# A minibinder at the surface of dephospho-CoA kinase

The starting design is a 70-residue minibinder that rests its first and third helices against the GTP-dependent dephospho-CoA kinase of Korarchaeum cryptofilum. All structures and changes in binding described here are computed, not measured.

Target sequence: MLFDLKLLEDKRGKVSEIKGSIIKSLDILENKRIISVGDRVTRELLGSGRRPEVAIIDLKERREMNCSTIFYLDDYLILVARNPAGTLMREAWLKVRKAIEISLSGKNAAVIVDGEEDLLGFPAIILPPEGWVMVYGQPGVGMVSVNIDRKAREEAMNLLQEAFLPI

Starting binder sequence: MNAEEMEVKIIYLAAAAEVNDDIEEKKRLLREAKALAEKLLKRPGTSEAAKKKLRPAIKEVEFQLEELDN

The two are predicted to dock like this:
């Protein structure tokens, strides 16, 4: 990633559309490496006994509910990144890349975001090796999965260039 | 290609290079991104705000190309 990026306001609805599958059973995640985006879905995975290889979570909710999430991540390597609302900062992108690298070396990693983590779904789809699964929460729907393959990566890269500008 | 099309193409090329496992294709994508960034830097009407982003991006691409060459 070469730039800090800002989401175009008129494209916000487009980037929030689901491109994955609703998870009804965690069996579909069996034998998959997982990158999770969001505090709620990360807690749901951890509570079910499935530890994501990479977790991307927001610090702002920790005072109320996120204390339990951080407690379950005590064996993770922790990376911290700033990502203001409506942005995709180069720092945050590079920390997601580093977390994936740490995971491939055999240790789980978490990116703890000062700001908003939802747009980090982009590096979470683009950067992992093919065969990984990205998991995120959609309000009113539940847990959603995206199988990471060339098509999902290309669609995410195309949306990145359509919906963002350098800042 | 207009200035906005060049900017968004640079975003795409950088992401595509980052995830490509083929070193020669990664170099090709990075060289294309650099060429567009240099063209945009020299383009009449490019704002100073845009130039402030493009100059570090070009240096970063040059660094990455150098690393790939050993």
């Amino acid at each position: 990633m070469l730039f800090d990026l800002k989401l175009l306001e008129d494209k916000r609805g487009k980037v929030s559309e689901i491109k994955g599958s609703i998870i009804k059973s965690l069996d579909i995640l069996e034998n998959k490496r997982i990158i999770s985006v969001g505090d709620r879905v990360t807690r749901e995975l951890l509570g079910s006994g499935r530890r994501p290889e990479v977790a991307i979570i927001d610090l702002k909710e920790r005072r109320e509910m996120n204390c339990s999430t951080i407690f379950y991540l005590d064996d993770y390597l922790i990376l911290v990144a700033r990502n203001p609302a409506g942005t995709l900062m180069r720092e945050a992108w590079l920390k997601v890349r580093k977390a994936i690298e740490i995971s491939l070396s055999g240790k789980n990693a978490a990116v703890i975001v000062d700001g908003e983590e939802d747009l980090l779904g982009f590096p979470a789809i683009i950067l992992p090796p093919e065969g990984w699964v990205m998991v995120y929460g959609q309000p009113g729907v539940g847990m959603v999965s995206v199988n990471i393959d060339r098509k999902a990566r290309e669609e995410a890269m195309n949306l990145l260039q359509e919906a963002f500008l350098p800042i | 290609m207009n200035a906005e099309e060049m900017e968004v193409k640079i975003i795409y090329l950088a992401a595509a290079a980052e995830v490509n496992d083929d070193i020669e294709e990664k170099k090709r994508l990075l060289r294309e991104a650099k060429a567009l960034a240099e063209k945009l830097l020299k383009r009449p009407g490019t704002s100073e705000a845009a130039k402030k982003k493009l100059r570090p991006a070009i240096k970063e691409v040059e660094f990455q190309l150098e690393e790939l060459d050993n």

Helix 1 supplies most of the interface. Its Ile11 lies among the target's Phe3, Leu5, Leu160 and Pro166, while its Tyr12 and Ala15 meet target Met157 and its Glu18 pairs with target Arg97. Helix 3 covers both ends of the target chain, including Leu2, Phe3, Pro166 and Ile167, and its Glu60 forms a salt bridge with target Arg90.

Each round compares a variant with the parent sequence, the best-ranked design up to that point.

## Along helix 1 and across to helix 3

Round 1 changes binder glutamate 4 to aspartate. Which binds more tightly, the variant or the parent sequence?

Prediction: Neither; they look equivalent. The mutation shortens a side chain early in helix 1 while keeping its negative charge, and neither version makes lasting contact with the target. Elsewhere, binder Lys26 comes near the similarly charged target Arg97, with no evident cost. The parent sequence stays.

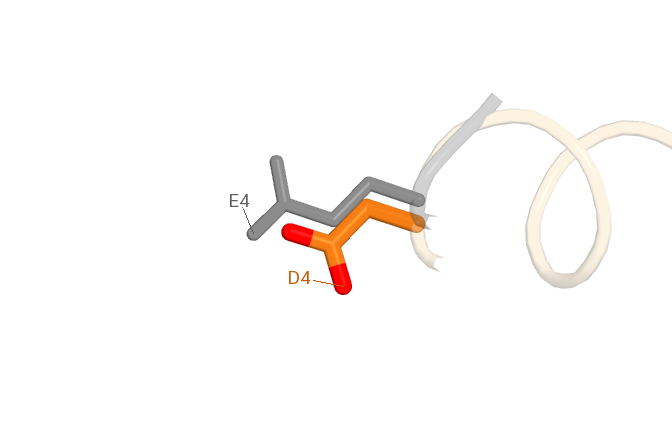
Glutamate 4 to aspartate, with the old side chain gray and the new one orange; target residues, blue in these close-ups, are too distant to appear here. Throughout, dashed lines are the polar contacts of just the one model drawn; some don't hold up in repeat predictions, and the text doesn't count them.

In round 2, does changing binder glutamate 18 to tyrosine raise, lower or preserve binding?

Prediction: It lowers it sharply. From helix 1, Glu18 hydrogen-bonds to the target's Trp93 and Met1 backbone, forms a salt bridge with Arg97, and lies against Trp93, Arg97 and Leu127. With tyrosine, the binder cannot be placed reliably on the target. A bulky, neutral ring probably cannot replace a carboxylate that serves several polar partners at once. Glu18 stays.

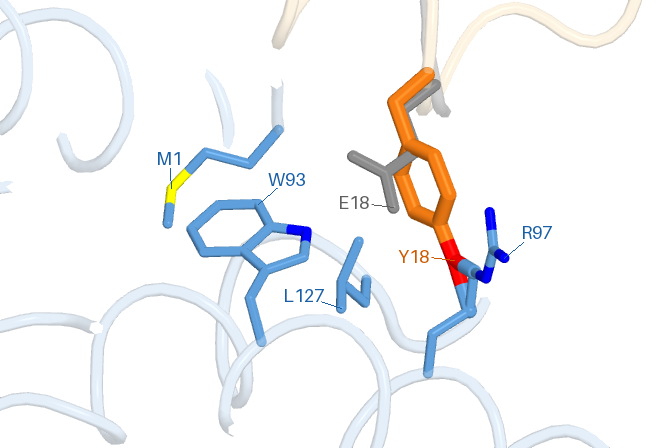
Glutamate 18 to tyrosine, with target Met1, Trp93, Arg97 and Leu127.

Round 3 combines three binder mutations: glutamate 4 to aspartate, alanine 14 to glycine and lysine 53 to arginine. How do they change affinity?

Prediction: They probably raise it. In helix 1, position 4 still has no settled partner, and Gly14 only grazes target Leu2, where alanine's methyl group rested. In helix 3, Arg53 lies against target Phe3, Pro166 and Ile167 as lysine did, but lacks lysine's hydrogen bond to the Pro166 backbone.

These contacts do not explain the predicted gain. Asp4 alone makes little difference, which hints at the other mutations, but neither is tested separately. All three enter the parent sequence.

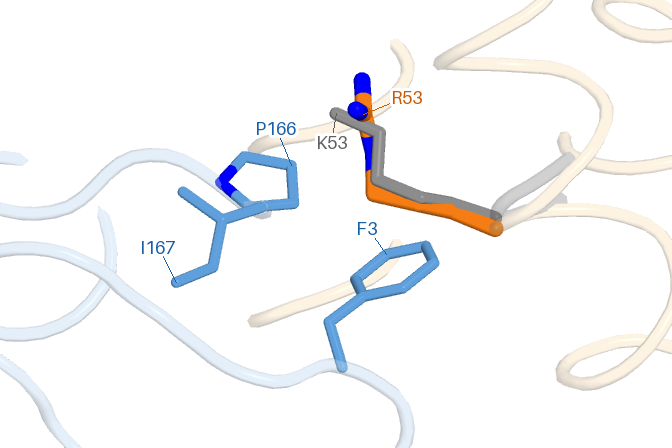
Lysine 53 to arginine, with target Phe3, Pro166 and Ile167.

In round 4, does changing binder tyrosine 12 to phenylalanine leave the design holding the target better or worse than the parent sequence?

Prediction: Worse. Both rings reach from helix 1 to target Met157 and Gln161, but in the variant binder Ala15 loses touch with Met157. The missing hydroxyl may affect how the ring and its helix settle, although no hydrogen bond to the target is evident to account for this. Tyr12 is kept.

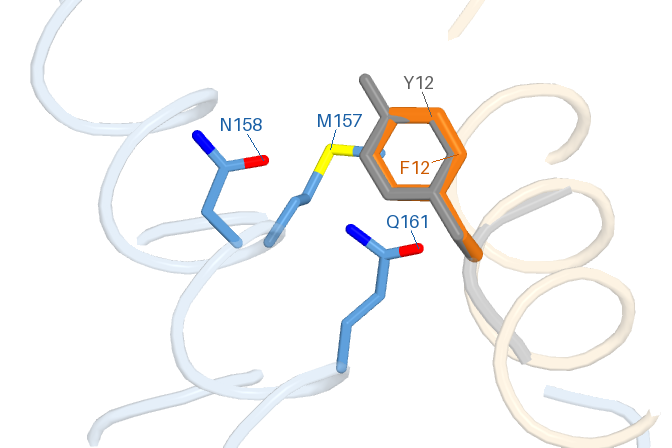
Tyrosine 12 to phenylalanine, with target Met157, Asn158 and Gln161.

Round 5 changes binder valine 61 to isoleucine. Does the variant or the parent sequence hold the target more tightly?

Prediction: The parent sequence does. Either side chain touches target Leu2 from helix 3, and the differences appear over on helix 1. Binder Asp4 and Val8 pick up target Leu165, and Val8 also reaches Pro166. Meanwhile, binder Ile11 loses target Leu160 and Pro166, and binder Ala15 loses target Met157. The extra carbon may shift the binder, trading central packing for less useful contacts at the edge. Val61 stays.

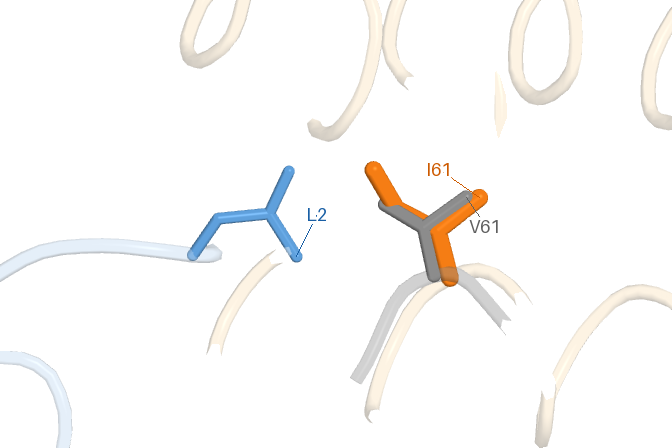
Valine 61 to isoleucine, with target Leu2.

## The patches around target Phe3 and Ile126

Round 6 changes binder isoleucine 10 to tryptophan, valine 19 to glutamate and arginine 53 to methionine. Is binding raised, lowered or preserved?

Prediction: It is greatly lowered. In the parent sequence, Ile10 and Arg53 both touch target Phe3, with Arg53 also covering Pro166 and Ile167. Binder Val19, late in helix 1, meets target Ile126, Leu127 and Arg153. The variant has no dependable bound arrangement. Crowding near Phe3, a charge beside nonpolar residues or the loss of arginine could each contribute, and their effects cannot be separated. None is carried forward.

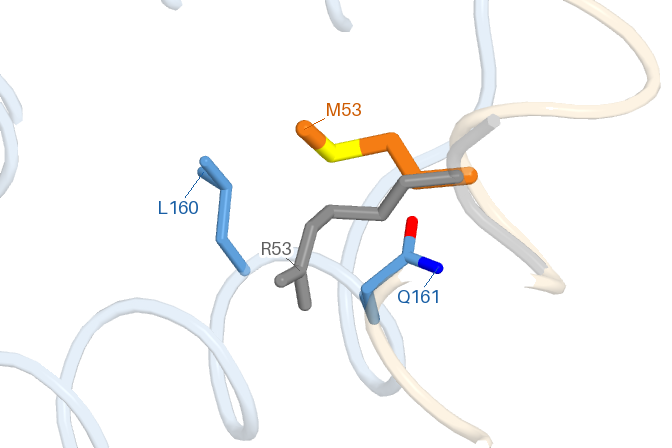
Arginine 53 to methionine, with the old binder laid onto the new pose and target Leu160 and Gln161 drawn.

Round 7 changes binder isoleucine 10 to leucine, valine 19 to tryptophan and alanine 57 to tyrosine. What happens to affinity?

Prediction: It probably falls a long way. Binder Ile10 and Ala57 approach target Phe3 from helices 1 and 3, while Val19 faces the target's Ile126 patch. How the variant would sit is again uncertain, so its new contacts are unknown. Large aromatic rings may not fit where small side chains sat, but no single mutation can be blamed. The parent sequence stands.

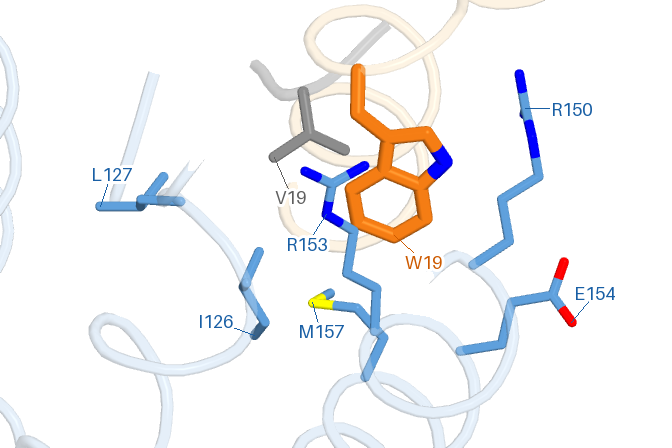
Valine 19 to tryptophan, with target Ile126, Leu127, Arg150, Arg153, Glu154 and Met157.

## The middle of helix 1

In round 8, is binding better or worse after changing binder alanine 15 to valine?

Prediction: Better. Alanine touches only target Met157, whereas valine keeps that contact and reaches target Trp93 too. Its branched, nonpolar side chain probably fills space between them, enough to outweigh binder Ile11 slipping away from target Leu160. Val15 joins the parent sequence.

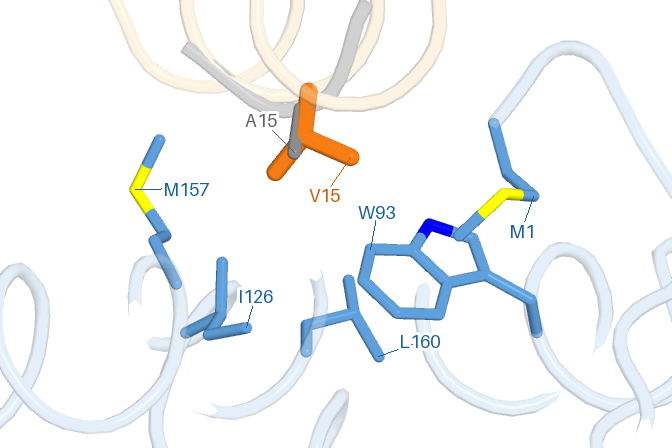
Alanine 15 to valine, with target Met1, Trp93, Ile126, Met157 and Leu160.

Round 9 changes binder isoleucine 11 to methionine. Which is the tighter binder, this variant or the parent sequence?

Prediction: The methionine variant. Met11 keeps isoleucine's contacts with target Phe3 and Leu5, gives up Pro166, and reaches Met1 and Leu160. Binder Val15 now touches target Met1 as well, and binder Asp4 meets target Leu165. A longer, unbranched chain seems better able to follow this hydrophobic surface. Met11 is carried forward.

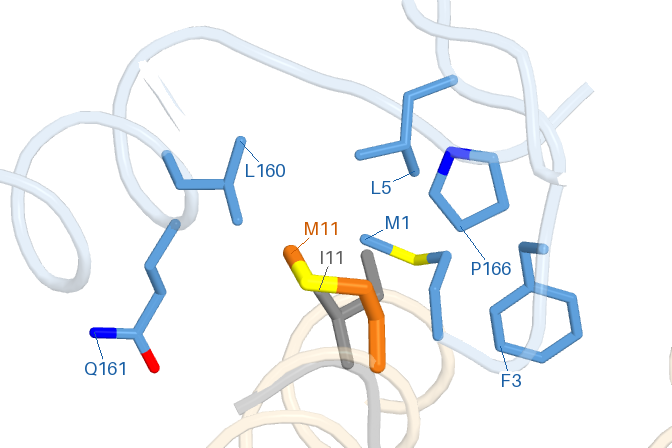
Isoleucine 11 to methionine, with target Met1, Phe3, Leu5, Leu160, Gln161 and Pro166.

## The flanks of helix 1 and the face of helix 3

Round 10 changes binder glutamate 7 to glutamine, valine 8 to arginine and alanine 57 to valine. Does the set raise, lower or preserve binding?

Prediction: It preserves it. Gln7 rests on target Pro166 just as glutamate did. Arg8 keeps valine's contact with target Gln161, adds a hydrogen bond to its backbone and reaches Phe164. Val57 touches target Leu2 as well as Phe3. Elsewhere, binder Met11 gains target Gln161, while binder Arg53 loses target Phe3. Gains and losses may cancel, and the parent sequence is unchanged.

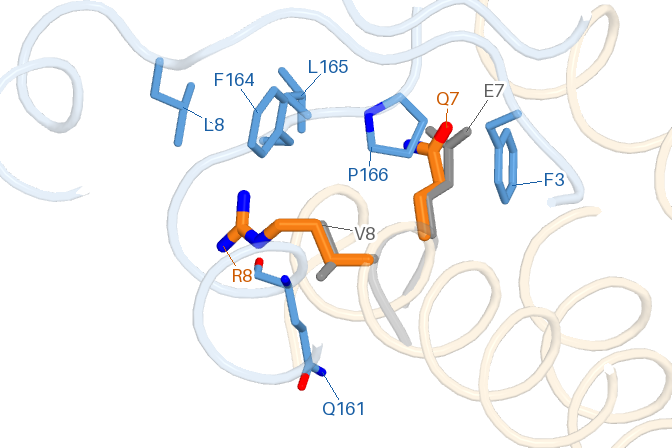
Valine 8 to arginine and glutamate 7 to glutamine, with target Phe3, Leu8, Gln161, Phe164, Leu165 and Pro166.

In round 11, how does changing binder valine 19 to alanine affect affinity?

Prediction: It probably leaves it unchanged. Val19 now lies against target Ile126 and Arg153, whereas alanine only brushes these and Met157. Binder Val15 gains target Ile126 and Leu160, perhaps making up for the smaller neighbour, while binder Asp4 loses target Leu165. Val19 is retained.

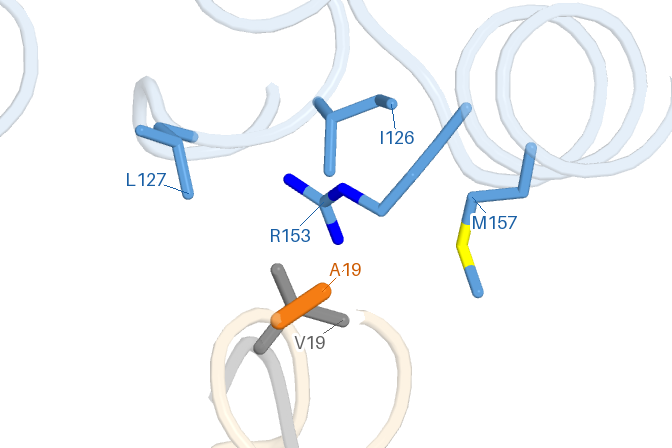
Valine 19 to alanine, with target Ile126, Leu127, Arg153 and Met157.

Round 12 changes binder asparagine 20 to serine. Is the variant's hold on the target stronger or weaker than that of the parent sequence?

Prediction: Neither; it looks about equal. This position is in the loop after helix 1, and neither polar side chain engages the target consistently, which probably explains the indifference. Asn20 stays.

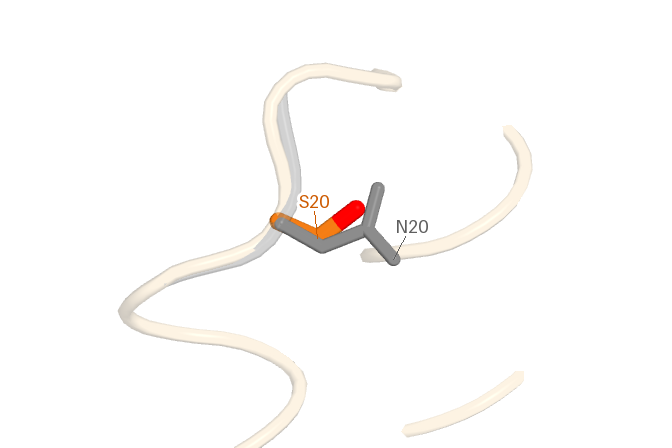
Asparagine 20 to serine, with no target residue near enough to draw.

Round 13 changes binder aspartate 4 to valine. Which binds more tightly, the variant or the parent sequence?

Prediction: They look equivalent. Asp4 leans on target Leu165, which valine hardly reaches, and binder Glu7 also loses target Pro166. These contacts near the start of helix 1 appear to contribute little. Asp4 remains.

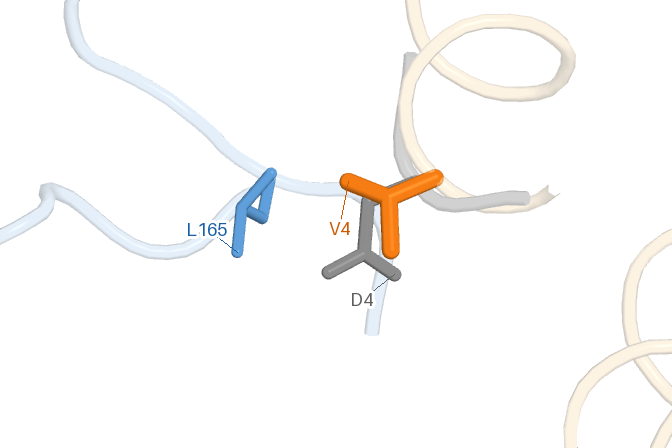
Aspartate 4 to valine, with target Leu165.

In round 14, does changing binder alanine 57 to valine on its own strengthen, weaken or preserve binding?

Prediction: It preserves it. As in round 10, valine keeps alanine's contact with target Phe3 and adds Leu2. Helix 3 seems to have room for the larger side chain, but the added contact brings no clear benefit. Ala57 is kept.

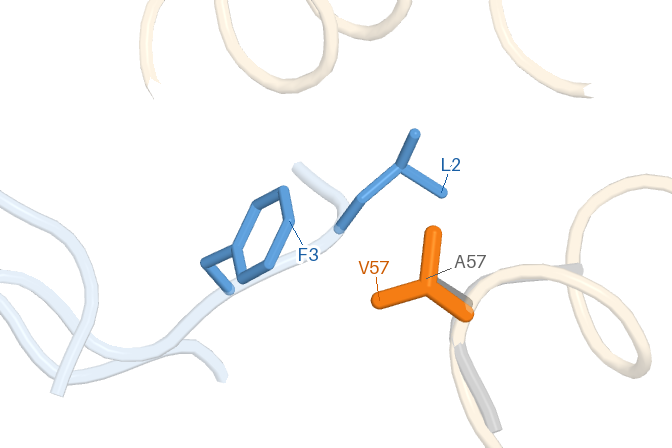
Alanine 57 to valine, with target Leu2 and Phe3.

## The whole interface

The best design overall comes from round 9 and is predicted to bind far better than the start. It carries glutamate 4 to aspartate, isoleucine 11 to methionine, alanine 14 to glycine, alanine 15 to valine and lysine 53 to arginine.

Final binder sequence: MNADEMEVKIMYLGVAAEVNDDIEEKKRLLREAKALAEKLLKRPGTSEAAKKRLRPAIKEVEFQLEELDN

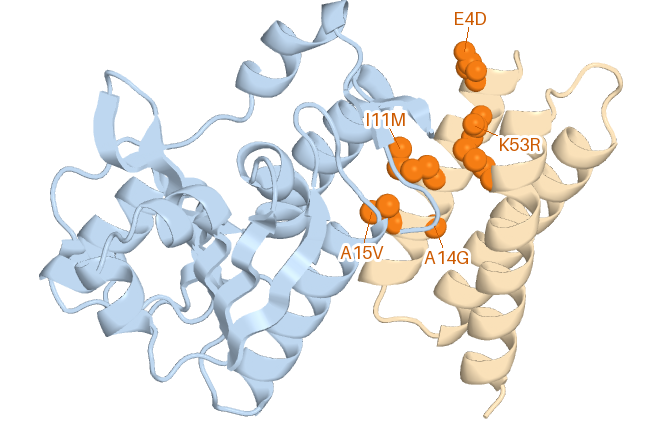
The final complex, with the target pale blue, the binder pale orange and the side chains that differ from the start as orange spheres.

The predictions favor closely fitted nonpolar side chains in the middle of helix 1: a flexible methionine at 11 against target Met1, Phe3, Leu5 and Leu160, and valine at 15 against target Trp93 and Met157. Beside them, they favor tyrosine over phenylalanine at 12, and glutamate at 18 to satisfy target Arg97, Trp93 and the Met1 backbone.

On helix 3, the favored design covers target Leu2 and Phe3 with Val61 and a small residue at 57, and retains the untested salt bridge from Glu60 to target Arg90. Binder Arg53 and Gly14 are supported only as part of a combination. Positions 4 and 20 tolerate the substitutions tried, and position 19 accepts valine or alanine.

The predictions argue against tyrosine at 18, isoleucine at 61, and combinations that put charge or bulk at 19 together with a large ring facing target Phe3.